The starting design is a nanobody that lays its CDR3 loop along the strands of the target, a DUF2634 domain-containing protein from Eubacteriales. CDR3 supplies backbone hydrogen bonds, nonpolar packing and salt bridges, while CDR2 touches the target alongside it. All structures and binding effects here are computed, not measured.

Target: MQDIKFDFNNSIIIKNNDVIKIEDNEQILQNIKIEMLTNEGDVFYDLEFGYSLYDFLHREINEMLIHEIRHRIITKLSRRPYVDSSSINIQSKQKTDKLIFNVRFYINEYFSEITLLLDRVKVEVI

Starting nanobody: QVQLVESGGGLVQAGDSLTLSCAASGRTISTYSMGWFRQHPGKEREFVASISSDGGRTYYADSVKGRFTISRDDVKNMVYLQMNSLKPEDTAVYYCAADDLKGALRIAEVYDYWGQGTQVTVSS

Folding the sequences together gives this model.
Amino acid sequence: MQDIKFDFNNSIIIKNNDVIKIEDNEQILQNIKIEMLTNEGDVFYDLEFGYSLYDFLHREINEMLIHEIRHRIITKLSRRPYVDSSSINIQSKQKTDKLIFNVRFYINEYFSEITLLLDRVKVEVI
Amino acid sequence: QVQLVESGGGLVQAGDSLTLSCAASGRTISTYSMGWFRQHPGKEREFVASISSDGGRTYYADSVKGRFTISRDDVKNMVYLQMNSLKPEDTAVYYCAADDLKGALRIAEVYDYWGQGTQVTVSS
Repeated sequence: MQDIKFDFNNSIIIKNNDVIKIEDNEQILQNIKIEMLTNEGDVFYDLEFGYSLYDFLHREINEMLIHEIRHRIITKLSRRPYVDSSSINIQSKQKTDKLIFNVRFYINEYFSEITLLLDRVKVEVI
Repeated sequence: QVQLVESGGGLVQAGDSLTLSCAASGRTISTYSMGWFRQHPGKEREFVASISSDGGRTYYADSVKGRFTISRDDVKNMVYLQMNSLKPEDTAVYYCAADDLKGALRIAEVYDYWGQGTQVTVSS
């Protein structure tokens, strides 16, 4: 049996007089970053989880590829109800054989920023 | 197009404070993201601090959080790194970096413009 108390301003969960779970924007942001590094179908309990960004690594870099990646990011972010889809702003640039996306958005009322770097072998998310 | 020159490095004692300055020329930095990186002897550059173009976002490496503060003065076209409670492990060449992207950027590979570096040596 759980005795749960919420503090919506700080996403604090109090269970049996213990702080057991803080559900905050940092946890949500980390889950988004994990999804960016995940291929659809790899998570057996949620087959739609993942951005499948690794599918893009062997493609030739051009404006169509950049647009496809931007669209994937917007689509996946927009499916999350706590992400303000109208706040999503993505700046991109190409450096040699690397693509860089700086993704800015709000989770509820909190600003979030992720930098994505794709090259021929890896996806980095910070 | 933007040129960056770091200054303010030197030899200090552990526990001391030091302010690094980065003077920008060629373009105003008001539309640039700015960052500080450092390179320890024999190692790759590592992130220290970054500040967004509007100054509204900053990030710090865990090793300097609470001790270092990045700031910008777009009127003077300057970026600063205030370093307090310096430790011997802060000994490195410190580099100022700038980029056209607006966010506070934490990956060295993203930055297009770099200064020459300034040496900071912290003795015990």

Numbering is sequential along each chain, with no antibody scheme. Each round edits the binder and is compared with the incumbent, the best design so far.

## Round 1

Binder Leu101 rests on target Gln91 and Lys93, and binder Ile107 on target Thr115 and Ile126. Is there any binding benefit from p.Leu101Met with p.Ile107Trp?

Result: No predicted benefit, no harm, so the incumbent stays. Met101 extends to target Ser92, Ile100 and Asn102, and Trp107 to target Leu116, Leu117, Glu124 and Val125. Binder Arg106 loses its hydrogen bond to the target's Glu113 backbone, which may offset the wider packing.

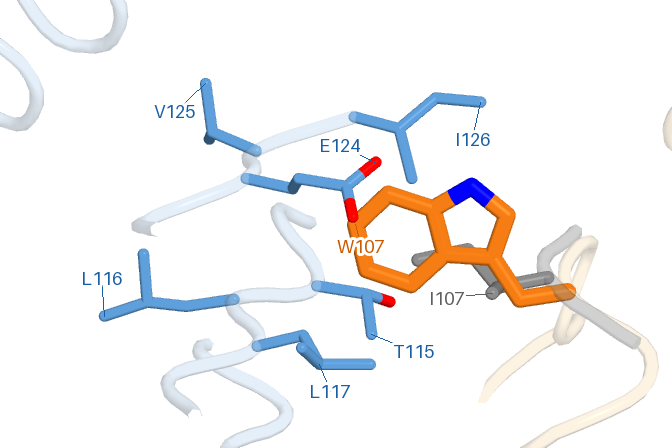
p.Ile107Trp beside target Thr115, Leu117 and Ile126, with the old side chain gray, the new one orange and target residues blue. These views use one predicted model apiece and draw its polar contacts as dashes; only those that persist from model to model count as bonds in the text.

## Round 2

Binder Arg57 lies against target Phe111, and Leu101 against target Gln91 and Lys93. Binder Ala104 makes a backbone hydrogen bond to target Glu113, and Asp112 pairs with target Lys93 and Lys95. Are p.Arg57Ser, p.Leu101Tyr, p.Ala104Leu and p.Asp112Tyr together positive, negative or null for affinity?

Result: Strongly negative, by prediction. The variant has no reliable placement, so its contacts are unknown. Removing the carboxylate that serves two lysines is a plausible cost.

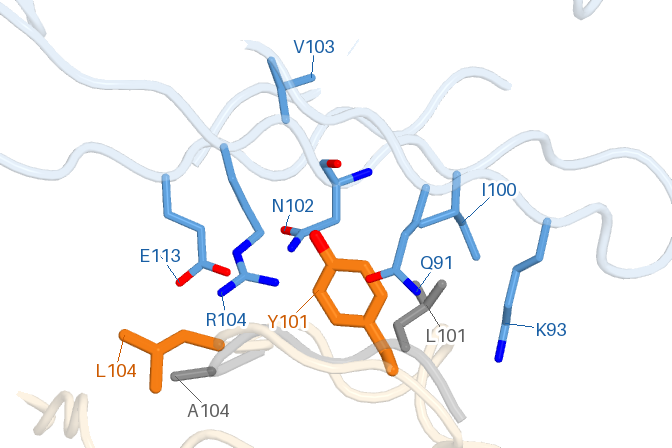
p.Leu101Tyr and p.Ala104Leu near target Gln91, Lys93 and Glu113, overlaid on the earlier pose.

## Round 3

Binder Tyr59 hydrogen-bonds to target Glu113, which Gly103 only grazes. The backbones of binder Lys102 and Val110 bond to target Gln91 and Lys93 respectively, and Val110 also meets target Ile100. Which way does binding move with p.Tyr59Arg, p.Lys102Leu, p.Gly103His and p.Val110Leu?

Result: Sharply downward, in the prediction, with no trustworthy pose. Glycine allows backbone angles that other residues resist, so replacing it may distort CDR3.

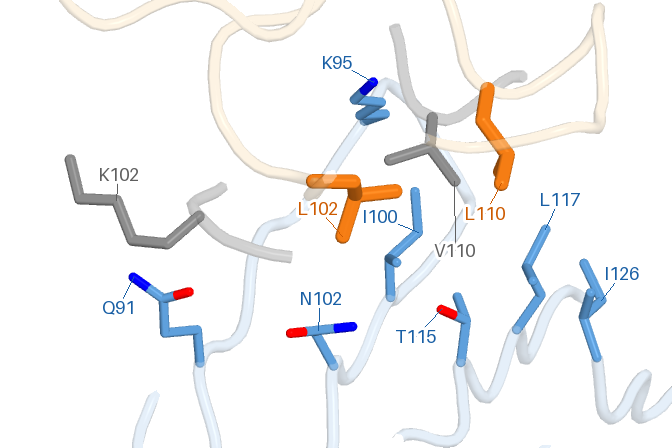
p.Val110Leu and p.Lys102Leu with target Gln91, Lys95 and Ile100.

## Round 4

Binder Gly103 makes little contact, while Arg106 bonds to the backbone of target Glu113 and Ile126. Binder Glu109 touches target Lys95, Lys98 and Leu117, and Asp112 bridges target Lys93 and Lys95. If we introduce p.Gly103Tyr, p.Arg106Pro, p.Glu109Asp and p.Asp112Glu, does binding go down?

Result: Yes, predicted binding drops steeply, and the docking becomes uncertain. Both acids keep their charge, but losing glycine and adding a rigid proline could reshape the loop.

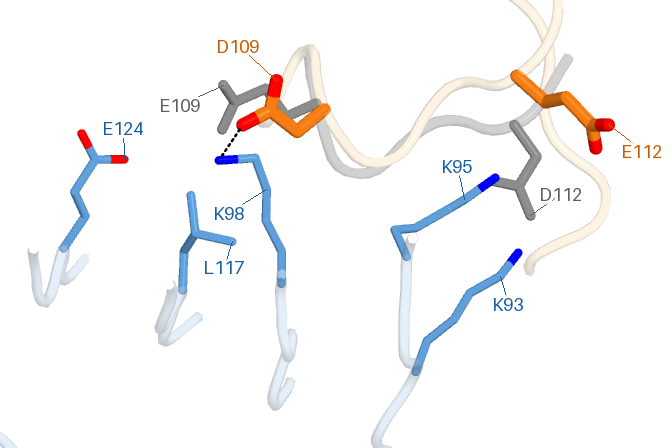
p.Glu109Asp and p.Asp112Glu with target Lys93, Lys95 and Lys98.

## Round 5

Binder Tyr59 and Ala104 bond to target Glu113, Gly103 brushes it, and Val110 sits on target Ile100. Is there any binding benefit from p.Tyr59Asn, p.Gly103Asn, p.Ala104Tyr and p.Val110Tyr?

Result: None. The set is a large predicted liability and yields no dependable complex. Two new aromatic rings may crowd a loop that lies close against the strands.

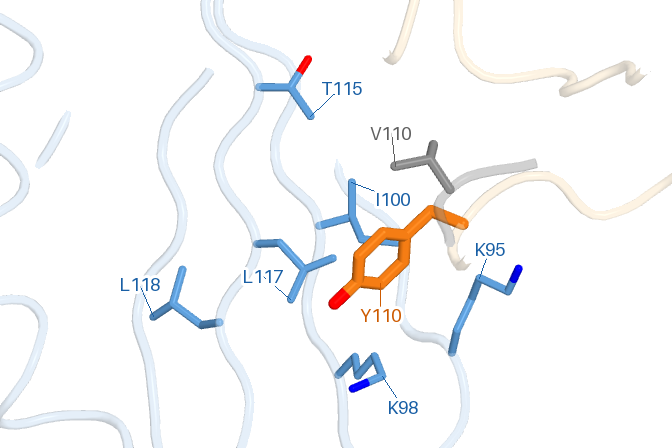
p.Val110Tyr near target Lys95, Ile100 and Leu117, overlaid on the earlier pose.

## Round 6

Binder Leu101 and Lys102 lean on target Gln91, Ala104 bonds to target Glu113, and Val110 contacts target Lys93 and Ile100. How would you rate p.Leu101Ile, p.Lys102Ala, p.Ala104Arg and p.Val110Tyr for affinity: positive, negative or null?

Result: Very negative, most likely, as the modelled binder finds no clear position. Gly103 is intact this time, so other edits suffice to upset the fit. Tyrosine may be too bulky for the valine's place, though it is not tested alone.

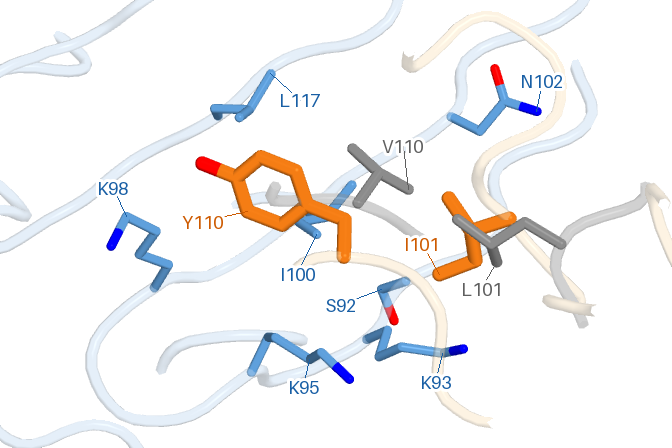
p.Leu101Ile and p.Val110Tyr among target Lys93, Lys95 and Ile100.

## Round 7

Binder Asp100 skims target Gln91, Leu101 rests on it, and Lys102 both rests on it and bonds to it. Binder Ile107 covers target Thr115 and Ile126. In which direction does binding move with p.Asp100Arg, p.Leu101Met, p.Lys102Gln and p.Ile107Trp?

Result: Upward, by prediction, and all four edits enter the incumbent. Met101 adds target Ile100 and Asn102, while Trp107 adds target Leu117, Glu124 and Val125. Binder Glu109 leaves target Leu117.

Met101 and Trp107 were neutral as a pair in round 1, so the gain seems to need Arg100, Gln102 or both. These two touch the target much as their predecessors did, so the contacts do not explain it.

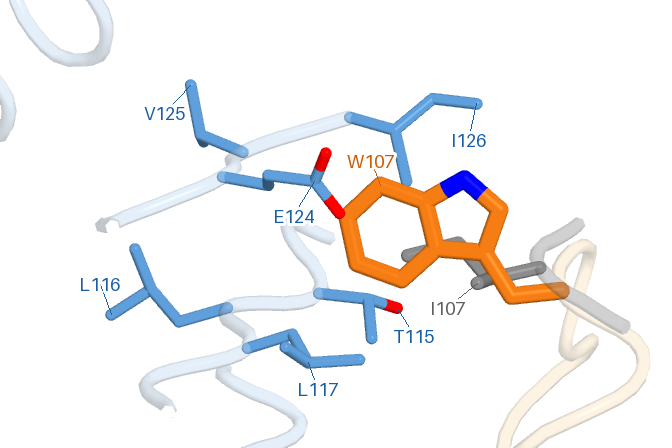
p.Ile107Trp against target Thr115, Leu117, Glu124 and Ile126.

## Round 8

Binder Met101 spans target Gln91, Lys93, Ile100 and Asn102, the last shared with binder Leu105. Binder Ala104 bonds to target Glu113, and Asp112 to target Lys93 and Lys95. Does binding go down with p.Met101Ile, p.Ala104Ser, p.Leu105Lys and p.Asp112Phe?

Result: Yes, it is predicted to fall heavily, leaving no credible pose. As in round 2, an aromatic ring replaces the acid facing two lysines. Branched isoleucine may also lack methionine's reach.

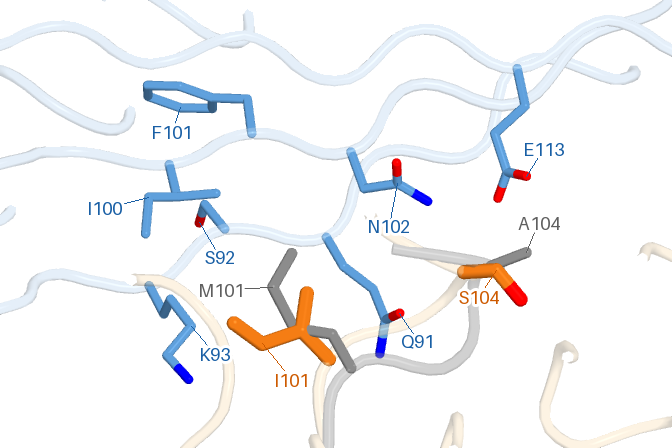
p.Met101Ile and p.Ala104Ser near target Lys93, Ile100 and Glu113, overlaid on the earlier pose.

## Round 9

Binder Arg57 touches target Phe111, Tyr59 bonds to target Glu113, Gly103 lies lightly by target Asn102 and Arg104, and Val110 meets target Lys93 and Ile100. Do p.Arg57Leu, p.Tyr59Asn, p.Gly103Tyr and p.Val110Gln bring any binding benefit?

Result: No, they are a severe predicted liability, and the placement is unresolved. Gly103 and Val110 again change in a failing set, which suggests, without proving, that both help the loop fit.

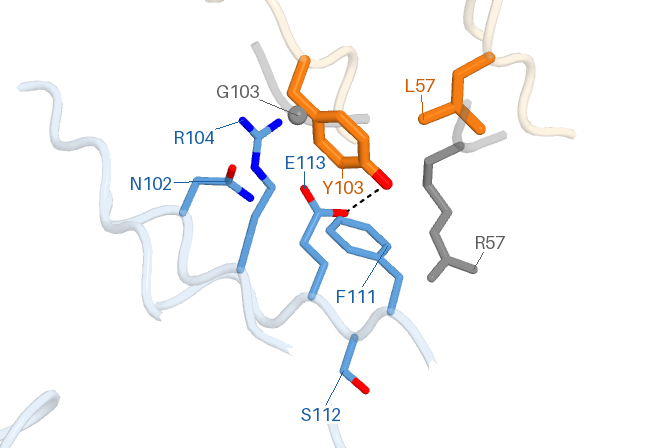
p.Gly103Tyr and p.Arg57Leu with target Asn102, Arg104 and Phe111.

## Round 10

Binder Asp99 forms a salt bridge with target Lys93, and Asp112 with target Lys93 and Lys95. Binder Arg106 lies on target Ile126 and bonds to its backbone. Are p.Asp99Ile, p.Arg106Gly and p.Asp112Glu positive, negative or null for affinity?

Result: Negative, most likely, in the model. Ile99 merely rests on target Lys93, Glu112 pairs with that lysine only, and Gly106 hardly reaches target Ile126. Binder Ala104 and Val110 lose backbone bonds. New contacts, including a salt bridge from binder Asp54 to target Arg104, apparently cannot make up for these losses.

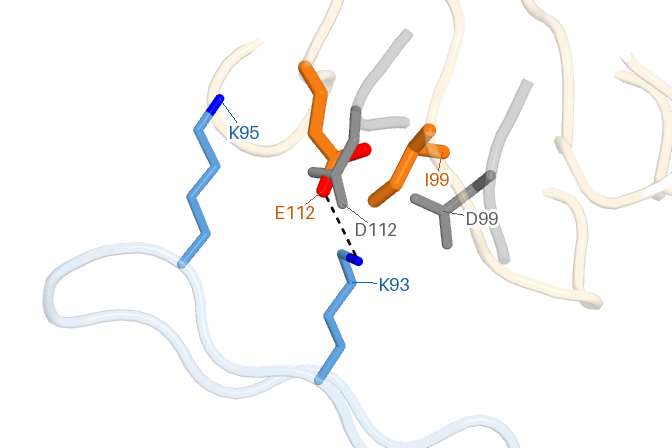
p.Asp112Glu and p.Asp99Ile facing target Lys93 and Lys95.

## Round 11

Binder Asp54, in CDR2, has no steady partner, while Arg106 packs against and bonds to target Ile126. Which way does binding move with p.Asp54Tyr and p.Arg106Lys?

Result: Upward, as predicted, and both edits join the incumbent. Tyr54 settles on target Phe111, and Lys106 keeps the Ile126 packing without the hydrogen bond. Binder Arg57 gains a salt bridge to target Glu26, and Tyr59 trades target Glu113 for Ile126. The new aromatic contact is a plausible source of the gain, though it is not isolated.

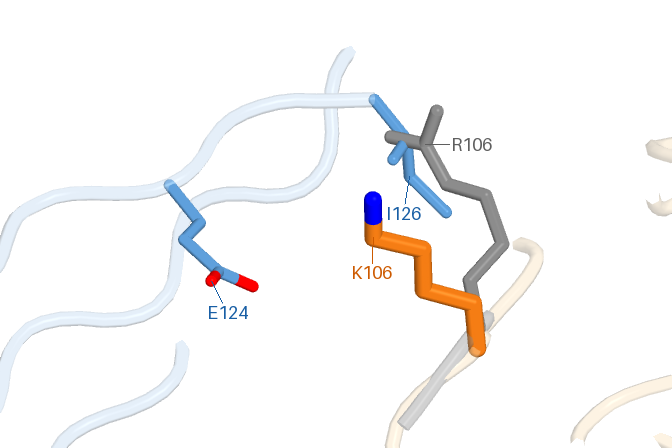
p.Arg106Lys beside target Glu124 and Ile126, with the old binder laid onto the new pose.

## Round 12

Binder Lys106 rests on target Ile126. Binder Glu109 pairs with target Lys98 and makes a backbone bond to target Lys95. If we introduce p.Lys106Arg and p.Glu109Asp, does binding go down?

Result: No, predicted binding holds steady, and the incumbent is unchanged. Arg106 still covers target Ile126, and Asp109 keeps the salt bridge but loses the backbone bond. Preserving both charges may be enough here.

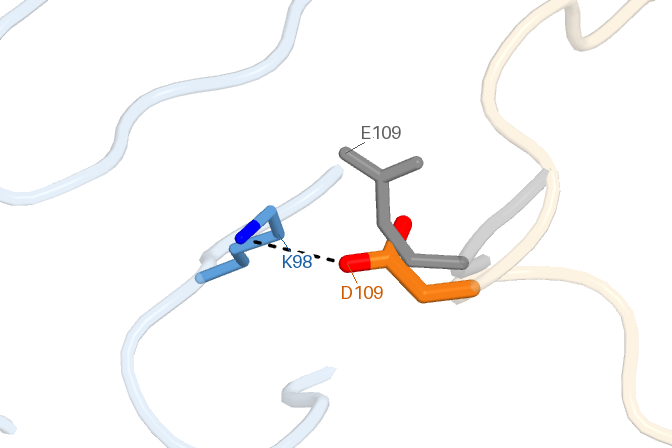
p.Glu109Asp next to target Lys98.

## Round 13

Binder Gly55 has no lasting contact, Ala104 bonds through its backbone to target Glu113 and Thr115, and Lys106 touches target Ile126. Is there any binding benefit from p.Gly55Ile, p.Ala104Ile and p.Lys106Arg?

Result: Yes, a predicted benefit, and all three are carried forward. Ile55 joins binder Tyr54 on target Phe111. Ile104 keeps only the Thr115 bond but adds packing on target Ile126, while Arg106 pairs with target Glu124. Binder Ser53 now bonds to target Arg104, and Arg57 switches its salt bridge to target Glu113.

Covering more nonpolar surface probably helps, since Arg106 brought no gain alongside Asp109 in round 12. Position 104 evidently can accept a larger side chain, despite the earlier failing sets.

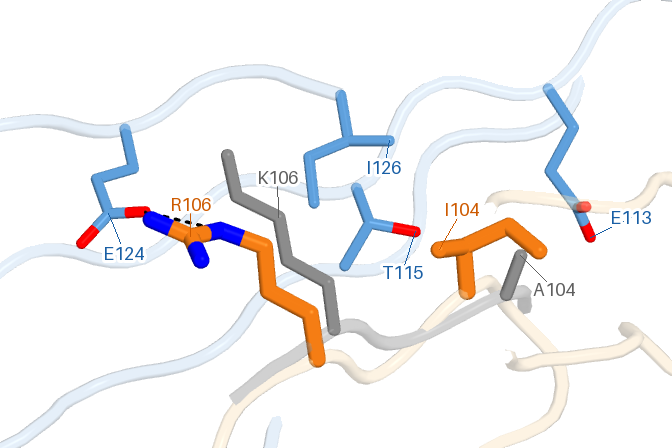
p.Ala104Ile and p.Lys106Arg with target Thr115, Glu124 and Ile126.

## Round 14

Binder Ser53 and Gln102 hydrogen-bond to target Arg104, the backbones of binder Arg100 and Gln102 bond to target Gln91, and Glu109 pairs with target Lys98. How do p.Ser53Trp, p.Arg100Asp, p.Gln102Tyr and p.Glu109Asp rate for affinity: positive, negative or null?

Result: Strongly negative, by prediction. Trp53 scarcely meets target Arg104, Asp100 loses its backbone bond, and binder Ser52 loses a hydrogen bond to target Glu113. Tyr102 gains bonds to target Asn89 and Asn102, and Asp109 keeps its salt bridge. Disrupting the hydrogen bonds around target Arg104 is a likely cost.

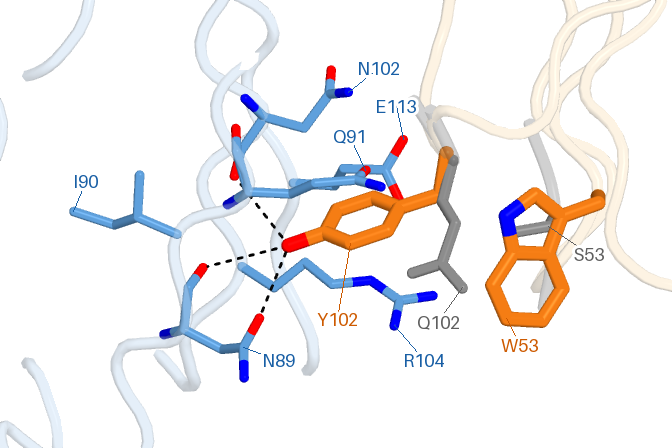
p.Gln102Tyr and p.Ser53Trp around target Asn89, Gln91 and Arg104.

## Round 15

Binder Tyr54 sits on target Phe111, Tyr59 on target Ile126, and Asp99 pairs with target Lys93. In which direction does binding move with p.Tyr54His, p.Tyr59Phe and p.Asp99Pro?

Result: Far downward, in the prediction, with no convincing pose. Proline removes a salt-bridging charge and constrains the start of CDR3, though the ring swaps may contribute too.

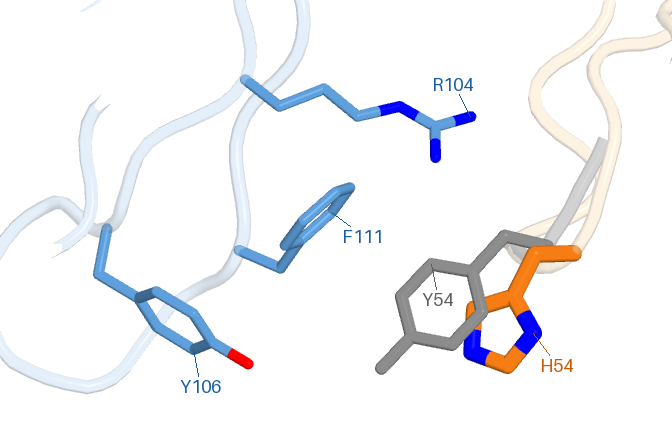
p.Tyr54His near target Arg104, Tyr106 and Phe111, overlaid on the earlier pose.

## The final design

The best design comes from round 13. It has a confidently modelled interface and is predicted to bind far better than the start. It carries p.Asp54Tyr, p.Gly55Ile, p.Asp100Arg, p.Leu101Met, p.Lys102Gln, p.Ala104Ile and p.Ile107Trp.

Final nanobody: QVQLVESGGGLVQAGDSLTLSCAASGRTISTYSMGWFRQHPGKEREFVASISSYIGRTYYADSVKGRFTISRDDVKNMVYLQMNSLKPEDTAVYYCAADRMQGILRWAEVYDYWGQGTQVTVSS

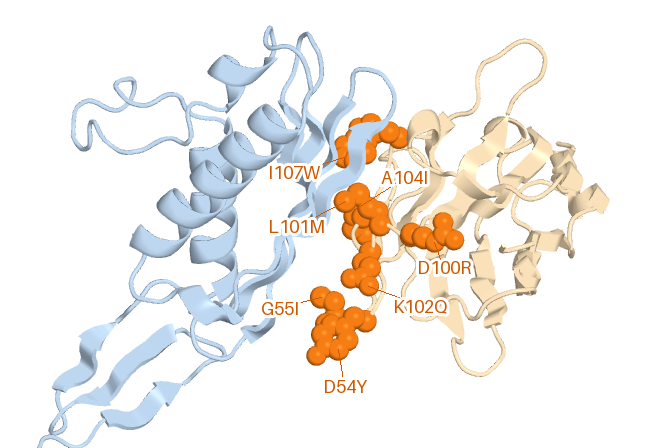
The final complex, with the target pale blue, the binder pale orange and side chains that differ from the start as orange spheres.

The predictions favor nonpolar cover for the target's strands: binder Tyr54 and Ile55 on target Phe111, binder Tyr59, Ile104 and Trp107 around target Ile126, and binder Met101 and Val110 on target Ile100. They also favor matched charges, with binder Asp99 and Asp112 at target Lys93 and Lys95, an acid at binder 109 for target Lys98, and binder Arg57 and Arg106 at target Glu113 and Glu124. Polar binder Ser53 and Gln102 suit target Arg104, and the CDR3 backbone bonds to target Gln91, Lys93 and Thr115.

The predictions argue against removing the lysine-facing acids, putting proline into CDR3, adding bulk at binder 53, or replacing binder Gly103 or Val110. These cautions come from combined edits, so no single substitution can be blamed.